Scientist: The target is a bacterial YgjP-like metallopeptidase domain-containing protein, with this sequence: MRKSAPEWQPLEQAVTSDIFRAEVEAWARRLGVNPREIHIRPMKRKWASCSSRGRLTFSTDLLHQPAEFRREVIVHELLHLKLPNHGRLFKALLKAYLKQGS

The starting binder is this nanobody: EVQLVESGGGVVQPGGSLRLSCAASGFTSDIAYLYWYRQAAGIERELIASISSIDRARYVDSVKGRFTISRDNSENTMYLQMNSLRAEDTGLYYCARDNYDETTGSWERRYWGQGTLVTVSS

Predicted structure:
Amino acid sequence: MRKSAPEWQPLEQAVTSDIFRAEVEAWARRLGVNPREIHIRPMKRKWASCSSRGRLTFSTDLLHQPAEFRREVIVHELLHLKLPNHGRLFKALLKAYLKQGS
Amino acid sequence: EVQLVESGGGVVQPGGSLRLSCAASGFTSDIAYLYWYRQAAGIERELIASISSIDRARYVDSVKGRFTISRDNSENTMYLQMNSLRAEDTGLYYCARDNYDETTGSWERRYWGQGTLVTVSS
């Protein structure tokens, strides 16, 4: 019953957990970071989180969100493995990587 | 406490313009992904426009070229400029926000406003 325009469909296209994990790993290589663990599991109140020990957890519902939002969440969480806060350098790197992405 | 409040809805003739606003309060970070959705009677909410944390805007084809999403971080406000309005644009318009919360170190689930009504009729 949803009447979305065709061009928006790729932005909302779901991916499998294997494809999502491959995207996370590809971005980790680009950023030069090495997450200790990558988990995909149900999360009711969050899209994603990063522990202080380098464990990344992503909501299964994130796999059904627009690709650009998924990419932003991935790059953001991985960047925290290098930079713990949202200072100017974090924001500049986030912008630079997201401009390149894809 | 976090809040999103839409305003600027109203009644307008076909071909007219409206500017919707979405004022945000209580959020501790300016890293956010922002959205406009609309809902016509009897239909699920549909995403019509988004603006990323780096100000990259996206639109569905039915509004592209007529609607412009923007934001002003100094005012904590997002806008939707709607031009060349058509009868099929009638509906409730919702803003939404995916927010990063530095205190919990996490991306929070999507926050929603209450909606503002847009009616396009002659």

Colleague: Every structure and effect on binding here comes from computation rather than experiment.

Scientist: Numbering each chain sequentially, what does the binder mutation E102D in CDR3 do?

Colleague: It is predicted to be neutral, so the starting design remains the incumbent. Glutamate both hydrogen-bonds to target His86 and rests against it. The shorter aspartate keeps only the bond, suggesting that the extra packing matters little.

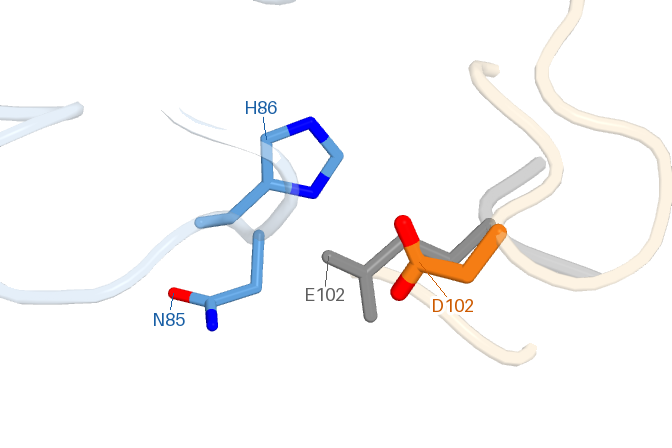
E102D is shown with the old side chain in gray, the new one in orange, and target Asn85 and His86 in blue. Each close-up shows one of several predicted models, with close polar atoms joined by dashes; some don't hold up in repeat predictions, and the text doesn't count them.

Scientist: What about R109K, also in CDR3?

Colleague: That is computed to be favorable and becomes the incumbent. Lysine gives up arginine's hydrogen bonds to target Ser59 and the Lys46 backbone. It keeps the salt bridge to Asp61, bonds to the Met43 and Arg45 backbones, and packing along Lys44 through Trp47. Its smaller charged tip may fit more comfortably.

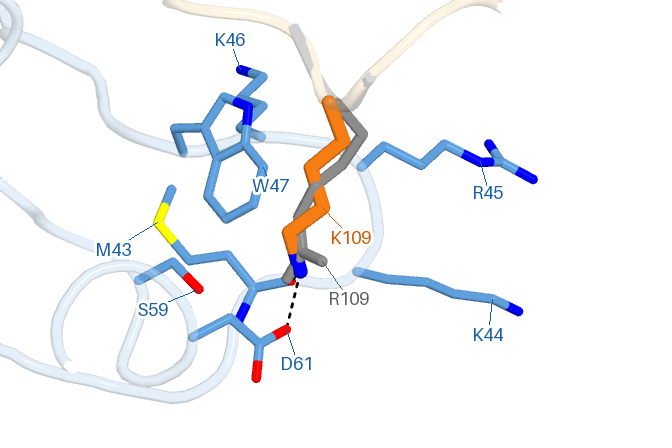
R109K appears with target Met43 through Trp47, Ser59 and Asp61.

Scientist: And K109L at the same position?

Colleague: It comes out behind in the prediction. Leucine still lies along target Arg45 through Trp47, but cannot form the Asp61 salt bridge or the bond to Met43. The site seems to need a positive tip as well as a hydrocarbon stem, and lysine stays.

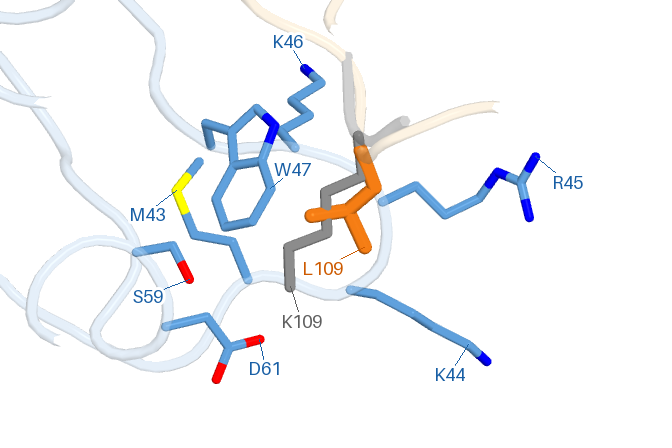
K109L appears with target Met43 through Trp47, Ser59 and Asp61.

Scientist: How does I31T in CDR1 fare?

Colleague: The prediction is about level, so the incumbent stands. Isoleucine sits against target His76, His86 and Lys91, whereas the smaller, more polar threonine only grazes His76. Those contacts apparently contribute little.

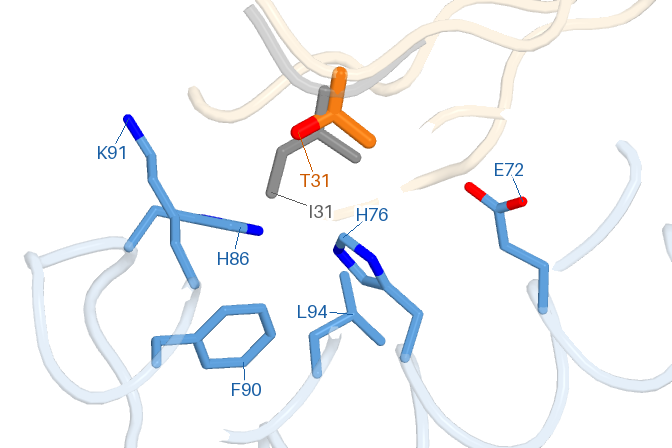
I31T is drawn among target residues including His76, His86 and Lys91.

Scientist: What happens with S106M in CDR3?

Colleague: It is predicted to be deleterious. Serine fits against target Lys46 and Ser49, and methionine keeps only Lys46. Some contacts appear elsewhere, but binder Ile31 and Glu102 lose packing with target His86, as does binder Tyr100 with target His80. The longer side chain may displace the loop.

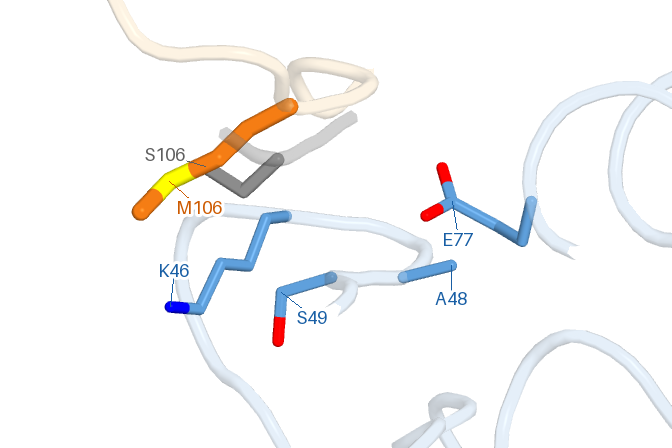
S106M is shown beside target Lys46, Ala48, Ser49 and Glu77.

Scientist: And D98F in the same loop?

Colleague: That is computed to be strongly unfavorable. Aspartate hydrogen-bonds to target Trp47 and nestles against it and Phe69. Phenylalanine might seem suited to aromatic neighbors, but it cannot make that bond. The variant has no reliably modelled placement, so its contacts are unknown.

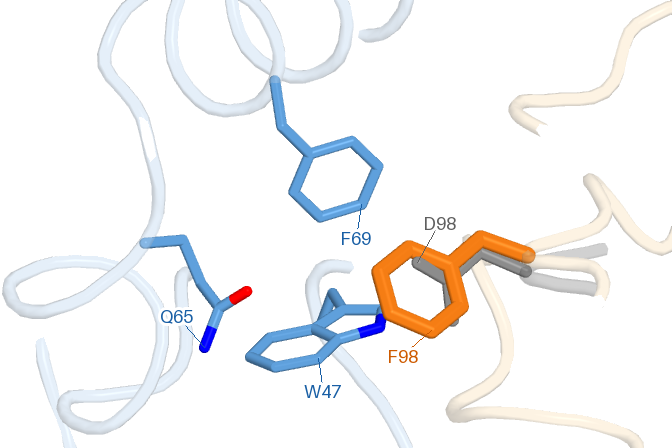
D98F appears with target Trp47, Gln65 and Phe69.

Scientist: What does R56F do in CDR2?

Colleague: It comes out ahead in the prediction and joins R109K in the incumbent. Just before this mutation, arginine only brushes target Glu68, Leu98, Lys99 and Ser102. Phenylalanine merely skims Glu68, so the contacts do not explain the gain.

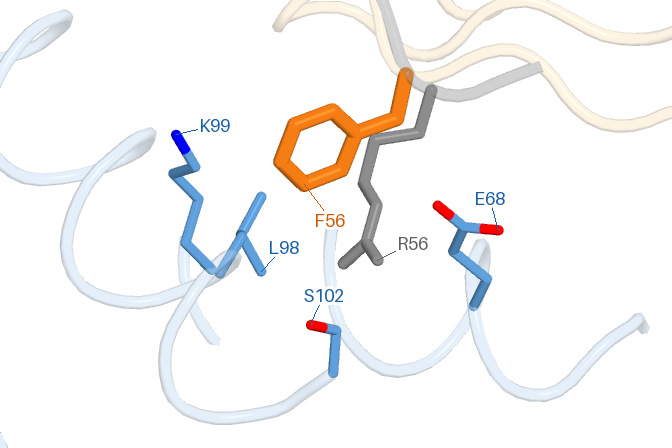
R56F is drawn with target Glu68, Leu98, Lys99 and Ser102.

Scientist: Back in CDR3, how about S106L?

Colleague: It falls far behind in the prediction. Like serine, leucine touches target Lys46 and Ser49, but binder Lys109 loses packing against target Lys44 and Asp61. The branched bulk may unsettle an anchor farther along the loop.

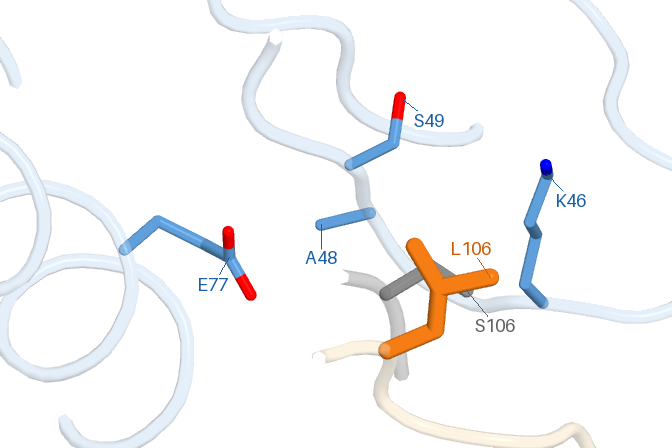
S106L is shown beside target Lys46, Ala48, Ser49 and Glu77.

Scientist: What is the effect of Y33K in CDR1?

Colleague: It is predicted to be highly deleterious. Lysine gains a salt bridge to target Glu68 but surrenders tyrosine's packing against Phe69 and Glu72. A new charge pair seems a poor substitute for the ring's broad surface.

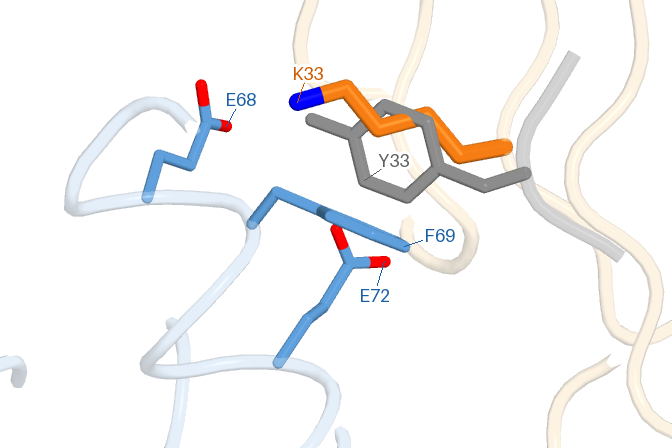
Y33K appears with target Glu68, Phe69 and Glu72.

Scientist: And D98M in CDR3?

Colleague: That is computed to be very unfavorable. Methionine is flexible, but lacks the carboxylate with which aspartate can bond to target Trp47. The modelled complex is too uncertain to assign new contacts.

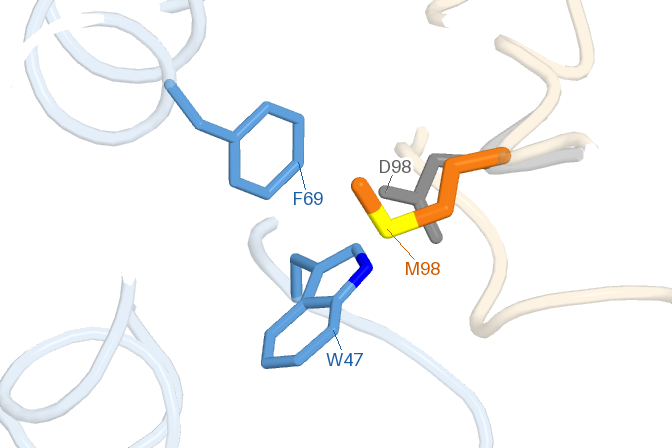
D98M is drawn beside target Trp47 and Phe69.

Scientist: What about D98W?

Colleague: It also comes out far behind in the prediction, without a dependable binding arrangement. The space aspartate occupies beside target Trp47 and Phe69 may be unable to take such a large ring.

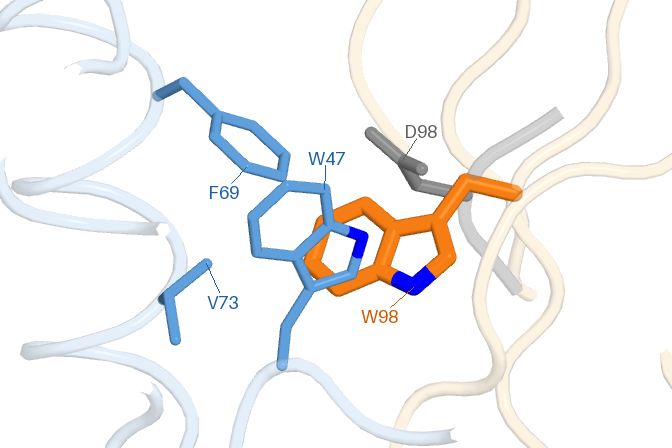
D98W appears with target Trp47, Phe69 and Val73.

Scientist: And reversing the charge with D98R?

Colleague: That is predicted to be severely deleterious, again with no trustworthy placement. Aromatic, flexible and positive replacements all fare badly, so aspartate's small size, its charge or its bond to target Trp47 could each matter. Binder Asp98 stays.

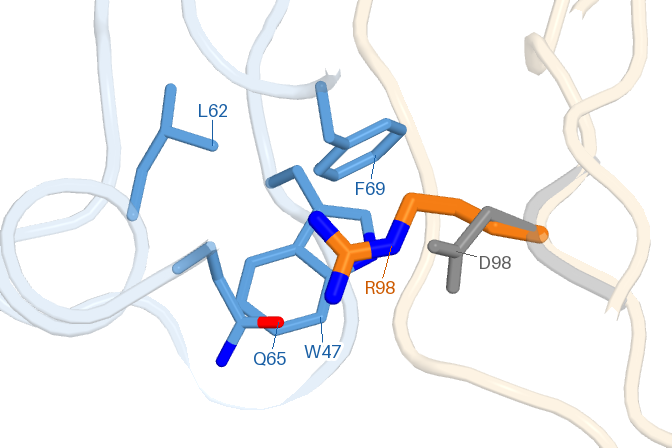
D98R is overlaid on the earlier design's pose, with target Trp47, Leu62, Gln65 and Phe69.

Scientist: How does S52D in CDR2 turn out?

Colleague: It is computed to be unfavorable. Serine makes only glancing contact with target Glu68 and Glu72. Aspartate puts a negative charge close to Glu72, so repulsion is the likely cost.

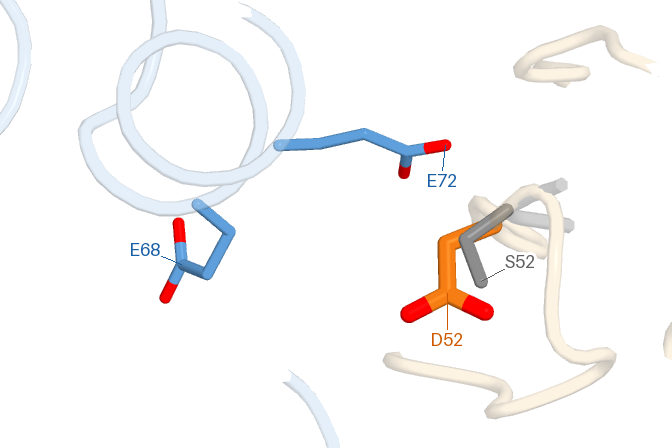
S52D is shown with target Glu68 and Glu72.

Scientist: What about G105D in CDR3?

Colleague: It is predicted to be beneficial, and the incumbent now carries it with R109K and R56F. Both glycine and aspartate make a backbone-to-backbone hydrogen bond with target Cys50. Elsewhere, binder Phe56 gains packing against target Leu98. Replacing flexible glycine might steady the loop, though the local contacts leave the reason open.

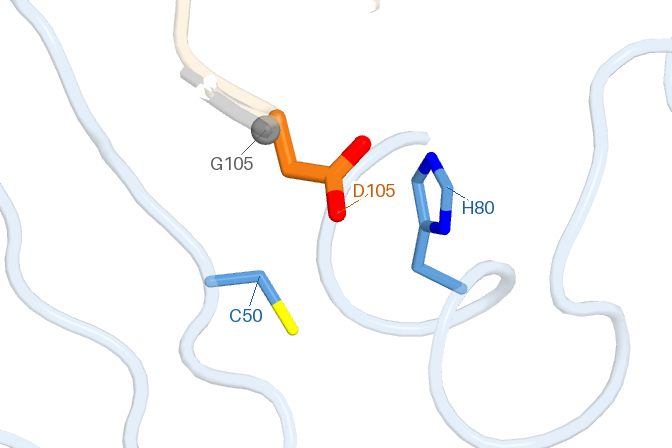
G105D appears beside target Cys50 and His80.

Scientist: And E108K, farther along that loop?

Colleague: This variant comes out behind in the prediction. The backbone hydrogen bond to target Trp47 survives, and the new lysine leans against target Lys46, which may bring positive charges uncomfortably close. Binder Phe56 also loses its packing with target Leu98, despite gains elsewhere at target His80 and His86.

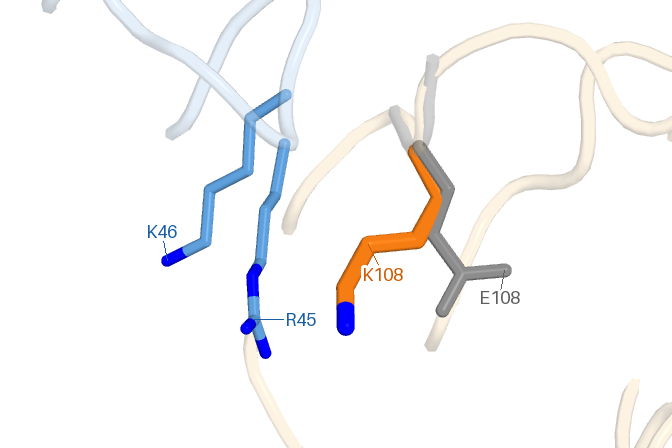
E108K is drawn with target Arg45 and Lys46.

Scientist: What does Y33S do in CDR1?

Colleague: It is computed to be strongly unfavorable. Serine hydrogen-bonds to target Glu72, but the ring's packing against Phe69 and Glu72 disappears, along with the bond from binder Arg110 to target Gln65. As with lysine, a new polar interaction apparently cannot repay the loss of the ring.

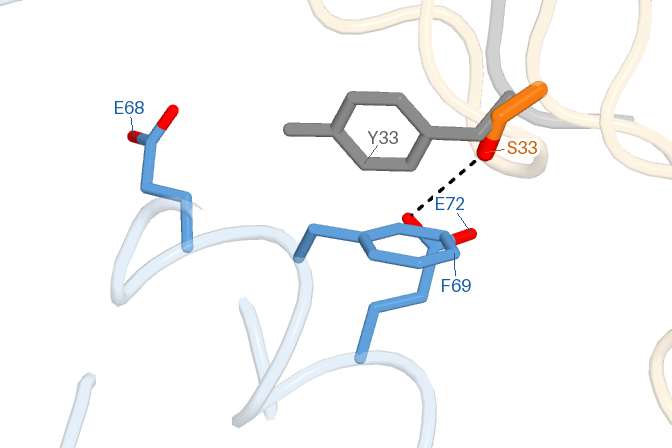
Y33S appears with target Glu68, Phe69 and Glu72.

Scientist: How about Y100L in CDR3?

Colleague: The prediction puts it far behind. Leucine preserves tyrosine's packing against target His76 and His86 but loses the hydrogen bond to His80. Binder Ser53 also loses its backbone bond to target Glu72, and binder Phe56 its packing with target Leu98 and Lys99. Tyrosine's hydroxyl, its ring or both may suit this histidine cluster.

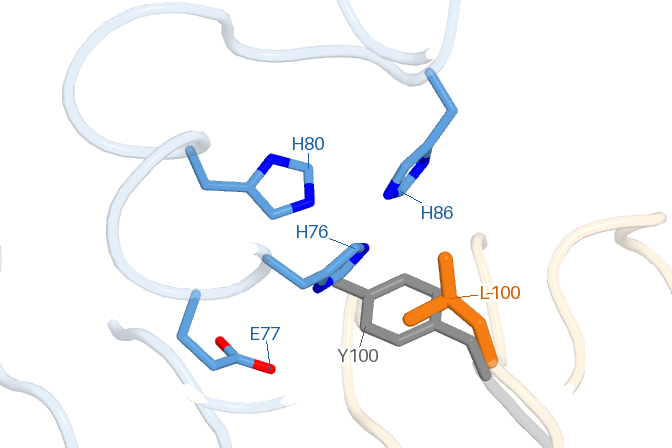
Y100L is shown among target His76, Glu77, His80 and His86.

Scientist: And S106Q in the same loop?

Colleague: It is predicted to be deleterious. Glutamine keeps serine's contact with target Lys46 but not Ser49, and binder Asp105 loses its backbone bond to target Cys50. Since polar and nonpolar replacements both lose ground, size is probably the problem.

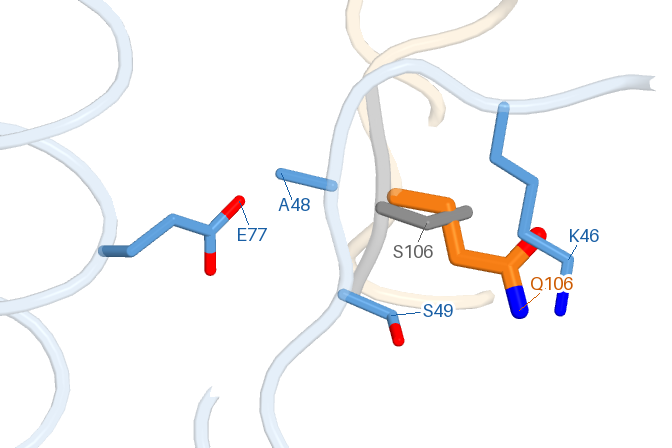
S106Q is shown beside target Lys46, Ala48, Ser49 and Glu77.

Scientist: What happens with Y33F in CDR1?

Colleague: It is computed to be favorable and enters the incumbent. Phenylalanine retains the packing against target Phe69 and Glu72 and adds Glu68. Together with the lysine and serine variants, this suggests that the ring is what counts and the hydroxyl is dispensable.

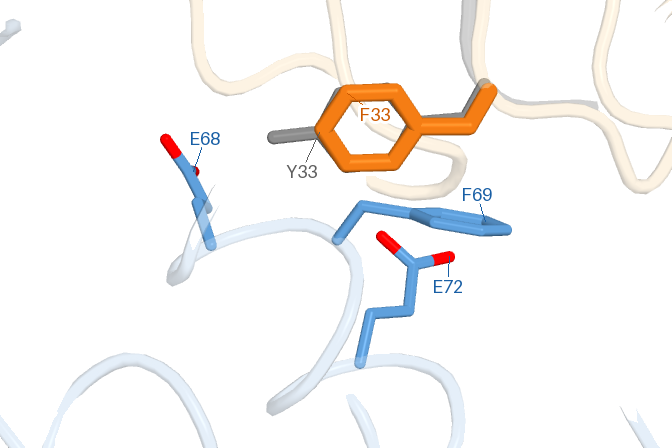
Y33F appears with target Glu68, Phe69 and Glu72.

Scientist: Which design is best overall?

Colleague: The one combining Y33F, R56F, G105D and R109K comes out far ahead of the start in the prediction, with a confidently modelled interface. Its sequence is: EVQLVESGGGVVQPGGSLRLSCAASGFTSDIAFLYWYRQAAGIERELIASISSIDFARYVDSVKGRFTISRDNSENTMYLQMNSLRAEDTGLYYCARDNYDETTDSWEKRYWGQGTLVTVSS

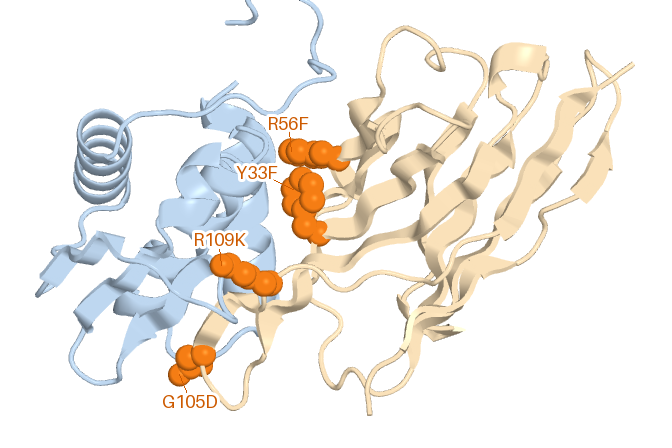
The whole final complex shows the target in pale blue and the binder in pale orange, with side chains that differ from the start as orange spheres.

Scientist: So what does this target want from a binder?

Colleague: The predictions favor a CDR3 that pairs with the target's backbone at Arg45, Trp47, Ala48 and Cys50. Binder Trp107 shares in that pairing and lies against target Trp47, Phe69, Val73 and His76, although no variant tests it. Around it, they favor aspartate at binder position 98 beside target Trp47, tyrosine at 100 among the target's histidines, aspartate over glycine at 105, a small serine at 106, and lysine at 109 to reach target Asp61.

Outside CDR3, they favor phenylalanine at binder position 33, against the target helix bearing Phe69, and at 56, where the ring meets target Lys95 and Lys99 in the final model. Binder positions 31 and 102 each tolerate the one smaller residue tried.

The predictions discourage enlarging binder residues 98 or 106, removing the rings at 33 or 100, and dropping the positive charge at 109. They also disfavor an acid at 52, next to target Glu72, or a lysine at 108, next to target Lys46. At position 33, they favor keeping aromatic packing even over gaining a salt bridge or hydrogen bond.